# Recognition of a Bacillaceae DUF2573 protein by a designed nanobody

The target was a DUF2573 domain-containing protein from Bacillaceae: MNDQFTEQFDGLIEKYTELLTGENDFELQEKVRYWALYSYIAKSMPALAKHWNATYPEAKQDMIKLIQEIKKLNDDYREQKEKA

The starting binder was a nanobody (VHH): EVQLVESGGGLVQPGGSLRLSCAASGFTFDLFATIHWVRRAPGKGEELVARIWPNFDNTYYADSVKGRFTISADISKNTAYLQMNSLRVEDTAVYYCAREDLSDLGLYFGRSNIHWGQGTLVTVSS

Computed backbone of the complex, before any changes:
Amino acid sequence: MNDQFTEQFDGLIEKYTELLTGENDFELQEKVRYWALYSYIAKSMPALAKHWNATYPEAKQDMIKLIQEIKKLNDDYREQKEKA
Amino acid sequence: EVQLVESGGGLVQPGGSLRLSCAASGFTFDLFATIHWVRRAPGKGEELVARIWPNFDNTYYADSVKGRFTISADISKNTAYLQMNSLRVEDTAVYYCAREDLSDLGLYFGRSNIHWGQGTLVTVSS
């Protein structure tokens, strides 16, 4: 991967994060990356995701918190847009 | 097509019990599926009664029902349940189950990511 591709793909994630949550800080973009990839793995290879959850219960809890945080930001952003 | 079918509503006296069922089709209870029980009393808005995230055994209850209602799910039967004990007249409402997929938040396109059942009536009266 060259630097131009990396920068352009980072821009895609930044925009996706903004459209999803109304925010685009770097830490949130990283959480959105984890959420998106975990979601894809869990739907395409559910046994792998379930095994990982069972193997690493603290990581499972961190993933739950991350998903709930993104959901709350998405809910708040949708609510703000509905009022506007 | 995602479908949710509620059953188990009816007429019951105060202090009685009912068990509501929510049978799902068109999706499975995967890692991102959450099931909600929402009620609407006559002339009132919606109240979230309980929510379960089955694959994580994560639950929520409204303060008005804590200790009296229990939400559960049987993943193998693709069905969620609401056990309602010590029923009161104020629990009278149409009870809806709803499904949300936490992997598809749908925000930008204006599309709702919540699928609703048809509702089942619970009447608590003497």

The site lay on helices. It combined nonpolar and aromatic target residues, including L19, W35, Y38, I64, I67 and I70, with charged ones such as K43, K71, D75, R78, K81 and E82.

All structures and outcomes described here are model predictions, untested by experiment. Numbering is sequential along each chain and follows no antibody scheme. Residues belong to the binder unless marked as the target's. Each candidate was built from and compared with the incumbent, the best design so far. The starting nanobody had no reliable pose on the target.

## E100→R, G106→T, L107→H and R111→T

These substitutions in the CDR3 loop reduced predicted binding. They reversed one charge, removed another and replaced a flexible glycine and a nonpolar leucine. Neither design could be placed reliably, so contacts offered no explanation, and the starting nanobody remained the incumbent.

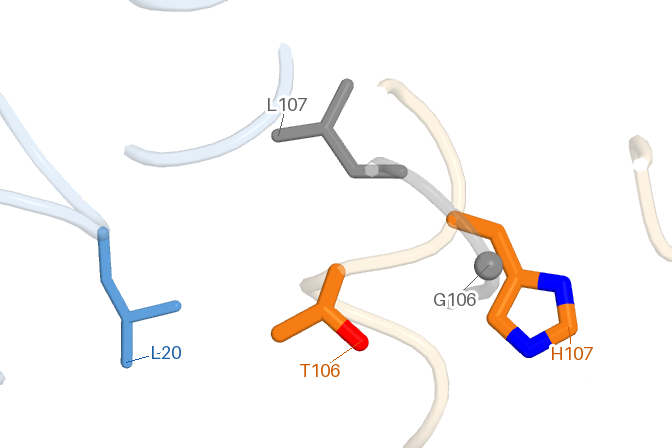
L107→H and G106→T near target L20, with the old binder laid onto the new pose (old side chains gray, new ones orange, target residues blue). Dashes in these pictures mark polar contacts in a single prediction; the text follows the consensus of the predictions, so the two can differ.

## F32→I and N55→D

Predicted binding improved with F32→I in CDR1 and N55→D in CDR2, and both were kept. A defined pose emerged, with I32 against target Y38 and K43 and a backbone hydrogen bond between D55 and target K60. The smaller isoleucine may have fitted where a phenyl ring could not, although neither substitution was tried alone.

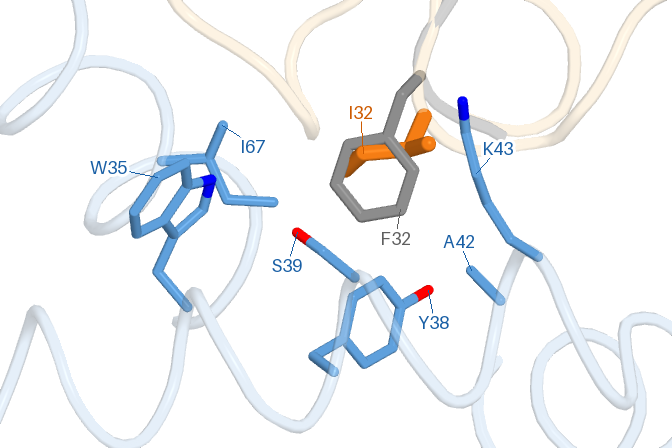
F32→I among target W35, Y38, S39, A42, K43 and I67.

## D55→N, N58→D, L107→E and F109→P

This set was predicted to be beneficial and became the incumbent. In CDR2, the restored N55 exchanged the bond to target K60 for a hydrogen bond to target Y38 and a backbone bond to target N53. Its amide, both donor and acceptor, plausibly suited the tyrosine hydroxyl. D58 and, in CDR3, E107 and P109 only grazed the surface, and the packing of L107 on target L20 was lost.

Elsewhere, F56 gained contacts with target N53 and K60, D30 formed a salt bridge with target K43, and L31 left target A49. Part of the benefit may therefore have come from the loops resettling.

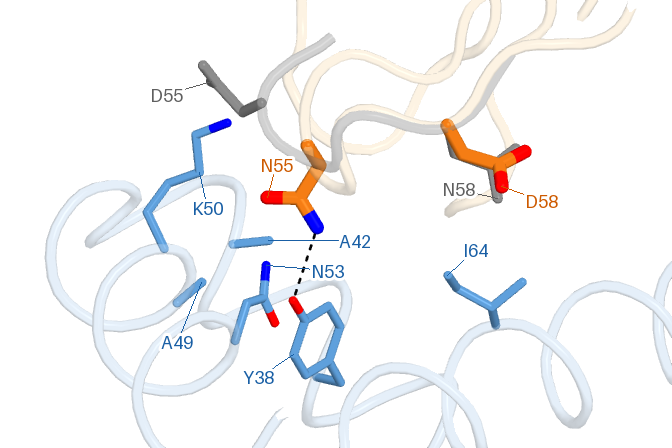
D55→N and N58→D near target Y38, N53 and I64, with the old binder laid onto the new pose.

## E100→Y and S103→Y

Two tyrosines in CDR3 reduced predicted binding and were discarded. E100 had formed a salt bridge with target K71, despite the nearby negative charge of target D75, and S103 had hydrogen-bonded to target K43. The candidate had no dependable pose, perhaps because of the lost charge pair or the added bulk.

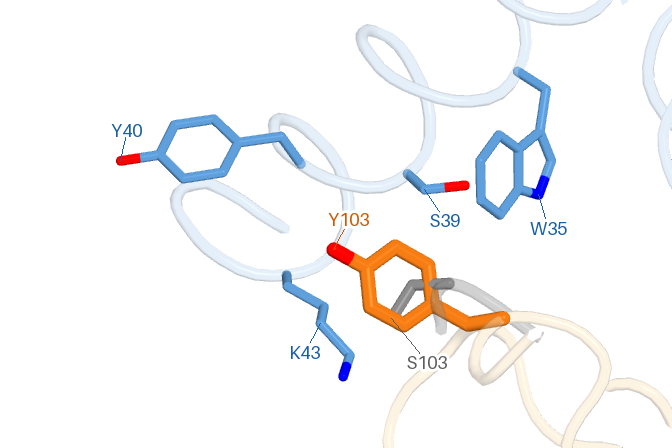
S103→Y beside target W35, S39, Y40 and K43.

## S103→I and L105→Y

This CDR3 pair was predicted to be strongly deleterious, and the incumbent stood. L105 had rested against target W35, I70 and N74, with a backbone hydrogen bond to target R78. The new pose was uncertain, but tyrosine may have been too large for that space, or branched isoleucine too bulky at 103.

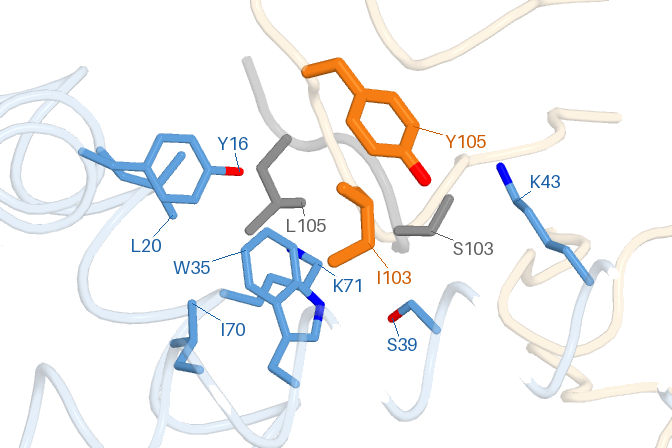
L105→Y and S103→I near target W35, S39, K43 and I70, with the candidate laid onto the earlier pose.

## F56→Y, S103→A, E107→L and P109→Y

Predicted binding was reduced, and none of these substitutions was retained. F56 had nestled among target Y38, N53, K60, M63, I64 and I67. Y56 hydrogen-bonded to target Y38 but kept only the packing on target K60 and I64, while N55 lost its own bond to that tyrosine. The added hydroxyl may have displaced a well-seated ring.

A103 traded the serine's hydrogen bond for packing on target S39 and K43, L107 reached target L19 and L20, and Y109 found no lasting partner.

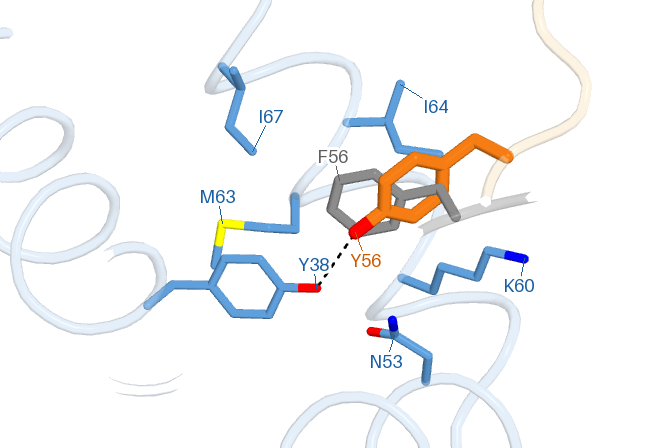
F56→Y among target Y38, N53, K60, M63, I64 and I67.

## L31→Q, G106→S and R111→H

Together these substitutions improved predicted binding, giving a new incumbent. In CDR3, R111 had paired with target D75 but also lay near the positive target R78. H111 instead made a backbone hydrogen bond to that arginine, suggesting that a mostly neutral side chain relieved repulsion. S106 kept the backbone bond to target N74 and lost the one to target R78.

In CDR1, position 31 shifted from target P46 to target K43, which lost its salt bridge with D30. The gain thus came despite the loss of charge pairs.

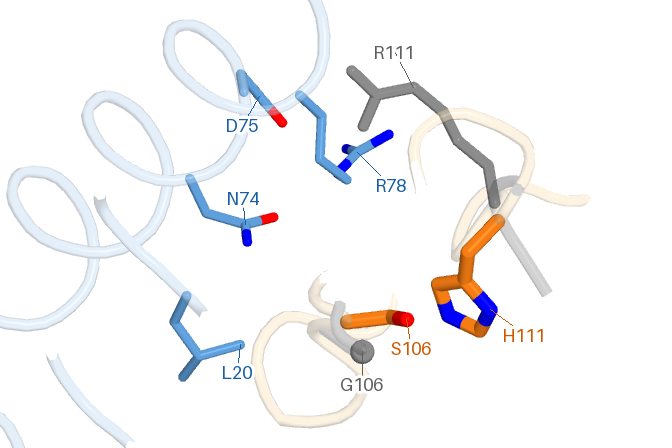
G106→S and R111→H near target L20, N74, D75 and R78.

## I32→V, S106→R, E107→L and P109→N

Predicted binding was essentially unchanged, so the incumbent stayed. R106 formed salt bridges with target D75 and E82, L107 lay against target Y16 and L20, and N109 hydrogen-bonded to target R78. However, V32 moved from target Y38 and S39 to target A42 and K43, and the backbone bonds at 107 and 111 disappeared. Gains and losses may have cancelled.

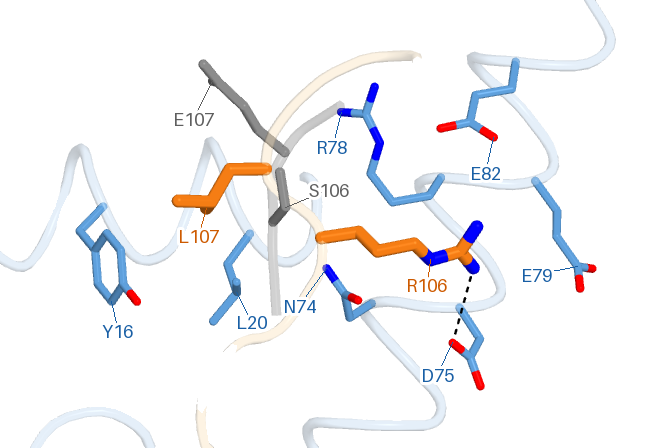
S106→R and E107→L near target Y16, L20, D75, R78 and E82.

## I32→F and L105→D

This pair sharply reduced predicted binding and was dropped. No credible pose remained. Aspartate would be costly to bury where leucine had met target W35 and I70, and phenylalanine may have crowded target Y38 and S39. Either could have been responsible.

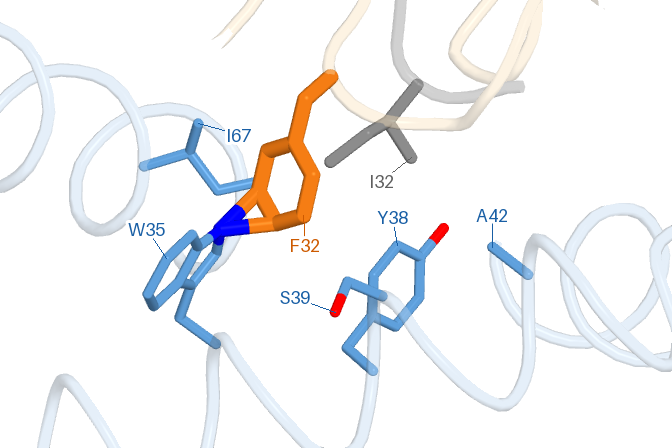
I32→F beside target W35, Y38, S39, A42 and I67.

## I32→P, S103→D and Y108→A

This candidate was also rejected, with a large reduction in predicted binding. Its pose was unresolved. S103 and Y108 had made only glancing contacts, whereas I32 had leaned on target Y38 and S39. Proline may have distorted CDR1, though harm from the CDR3 substitutions could not be excluded.

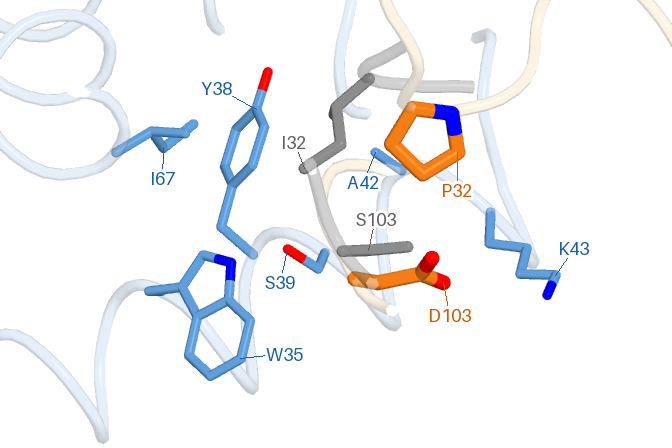
I32→P and S103→D near target W35, Y38, S39 and K43.

## D30→S, A33→F, W53→I and S103→A

These substitutions were predicted to be beneficial, and all were carried forward. In CDR1, S30 settled against target P46, while F33 had no persistent target contact. In CDR2, I53 gave up most of the tryptophan's packing on target I64, I67 and Q68. A103 just brushed target W35 and S39.

Meanwhile, D58 gained packing on target I64, and L105 on target K71. Smaller side chains may have let their neighbours approach more closely.

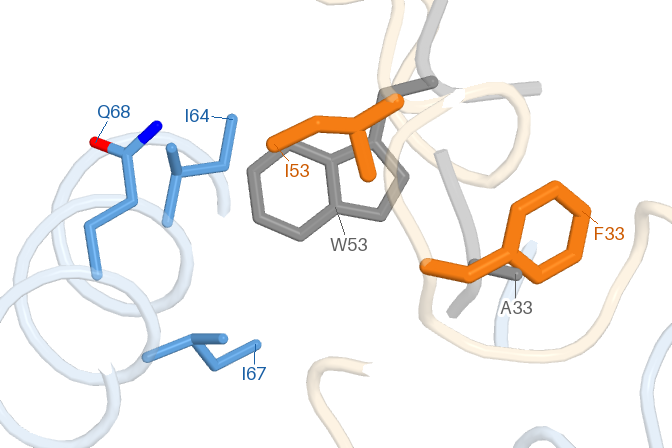
W53→I and A33→F with target I64, I67 and Q68.

## I53→W and A103→S

Reverting these two positions greatly reduced predicted binding, so I53 and A103 stayed. At least one of them evidently mattered alongside S30 and F33. W53 recovered its packing on target I64, I67 and Q68, and S103 remained marginal, but S30 left target P46 and Q31 slid from target K43 to A42. The larger ring may have shifted CDR1, although the contacts did not explain so large a loss.

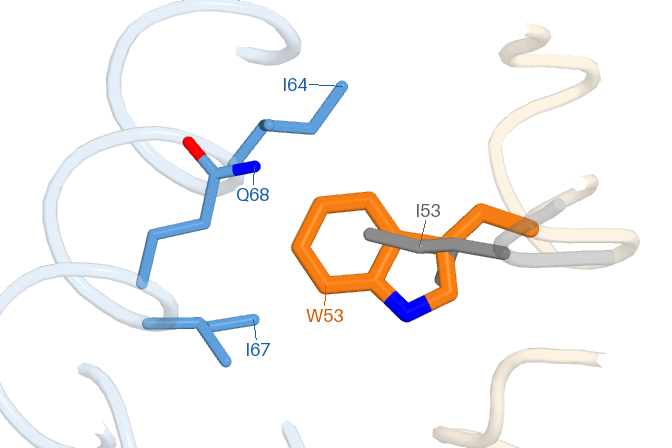
I53→W beside target I64, I67 and Q68.

## L102→I, S106→T and P109→W

This CDR3 set was predicted to be strongly deleterious and was not adopted. I102 still lay on target I67 and K71 but lost the backbone hydrogen bond to target W35, and T106 lost that to target N74. W109 spread over target Y77, R78 and K81, while L105 left target I70 and E107 lost its bond to target K81. Branching near the backbone at 102 and 106, or removal of the rigid proline, may have reshaped the loop.

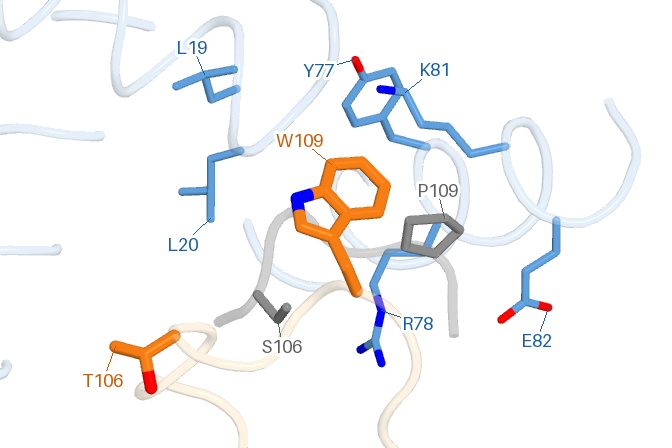
P109→W and S106→T near target L20, Y77, R78, K81 and E82.

## L102→F, A103→S, E107→L and P109→Y

Predicted binding was much reduced, leaving the incumbent in place. F102 and S103 reproduced their predecessors' contacts. Farther along CDR3, L107 lost the glutamate's hold on target L19 and K81, and Y109 only skimmed target K81, where proline had packed against both it and target E82. S106 also lost its bond to target N74, consistent with this stretch lifting away.

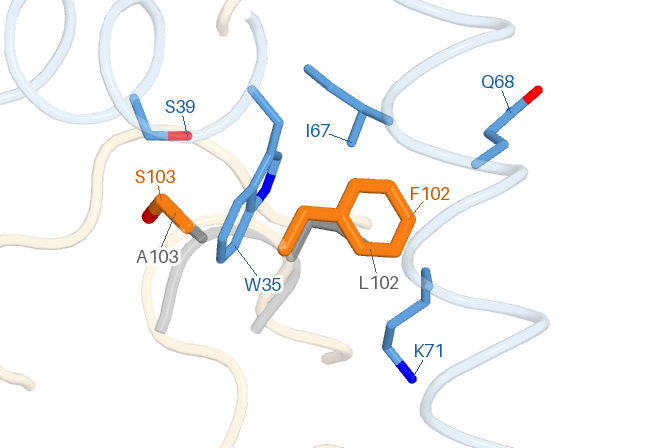
L102→F and A103→S near target W35, S39, I67, Q68 and K71.

## I32→F, D58→E, A103→V and L105→W

Enlarging these four side chains was predicted to be highly deleterious, and the candidate was set aside. I32 had fitted among target Y38, S39, A42 and I67, D58 against target I64, and L105 among target W35, I70, K71 and N74. Overfilling was a plausible cause, but there was no trustworthy pose in which to locate a clash.

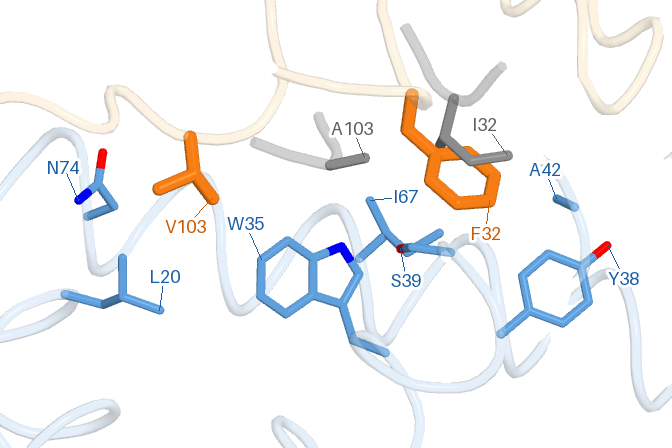
I32→F and A103→V near target W35, Y38, S39, A42 and I67.

## N55→F, D58→A, S106→P and Y108→W

A large reduction in predicted binding ruled out this candidate. F55 exchanged the asparagine's hydrogen bonds for broad packing on target Y38, A42, P46, A49 and K50. A58 largely withdrew from target I64, and S30 and Q31 lost their packing on target P46 and K43. P106 kept the bond to target N74, and both it and W108 engaged target R78. The added contacts apparently could not offset the losses in CDR1 and CDR2.

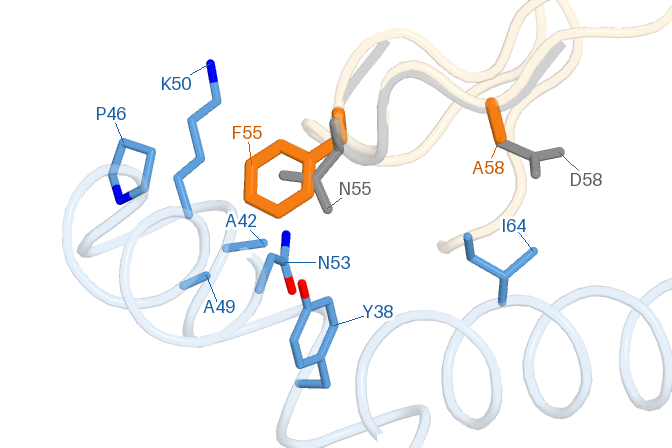
N55→F and D58→A near target Y38, P46, K50, N53 and I64.

## I32→V, D58→G, L102→Q and A103→S

These substitutions markedly reduced predicted binding and were not kept. The candidate could not be positioned with confidence. Glutamine introduced a polar amide where L102 had covered target I67 and K71, while the shorter residues at 32 and 58 may have weakened packing. Their separate effects were unknown.

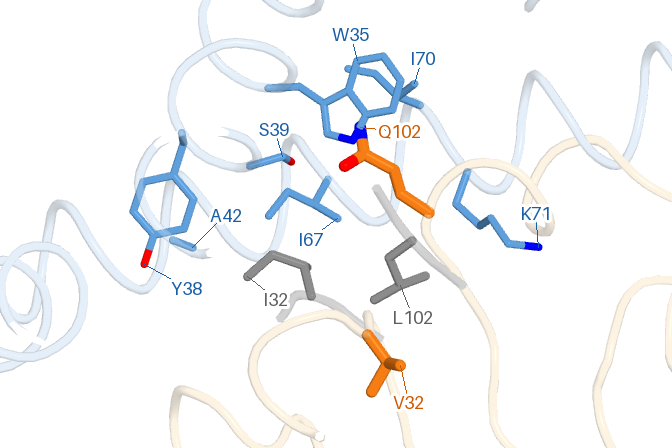
L102→Q and I32→V near target W35, Y38, I67 and K71, with the candidate laid onto the earlier pose.

## The final design and the target's preferences

The best design was the candidate that introduced D30→S, A33→F, W53→I and S103→A: EVQLVESGGGLVQPGGSLRLSCAASGFTFSQIFTIHWVRRAPGKGEELVARIIPNFDDTYYADSVKGRFTISADISKNTAYLQMNSLRVEDTAVYYCAREDLADLSEYPGHSNIHWGQGTLVTVSS

It also carried L31→Q, F32→I, N58→D, G106→S, L107→E, F109→P and R111→H. Its predicted binding was greatly improved over the start, and its interface was modelled with moderate confidence.

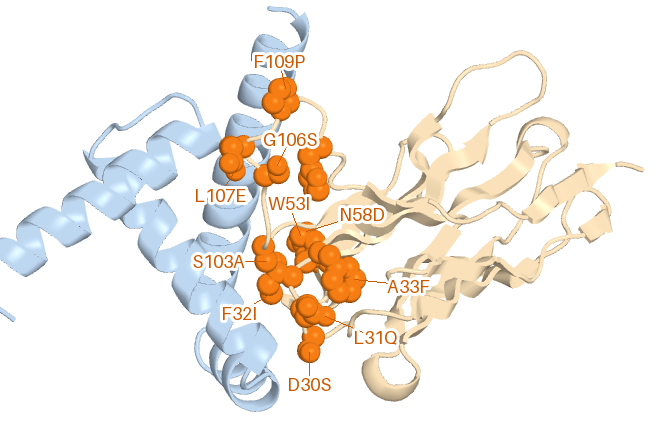
The final complex, with the target pale blue, the binder pale orange and side chains that differ from the start as orange spheres.

The predictions favored a nonpolar core of well-fitted side chains: isoleucine at 32 and phenylalanine at 56 against target Y38 and I67, leucine at 102 on target I67 and K71, and leucine at 105 against target W35 and I70. Around it they favored an amide at 55 for hydrogen bonding to target Y38 and an acid at 100 opposite target K71. S106, E107 and H111 supplied backbone bonds to target N74, K81 and R78, respectively, with P109 possibly holding the loop in shape. Isoleucine at 53 and alanine at 103 were favored as a pair despite their light contact.

The predictions disfavored candidates with aromatic residues at 32 or 105, a negative charge at 105, bulk at 103, a hydroxyl on F56 or a phenyl ring at 55. These substitutions came in groups, so each individual preference remained an inference. Across the series, extra packing did not improve predicted binding when it came at the expense of the established loop contacts.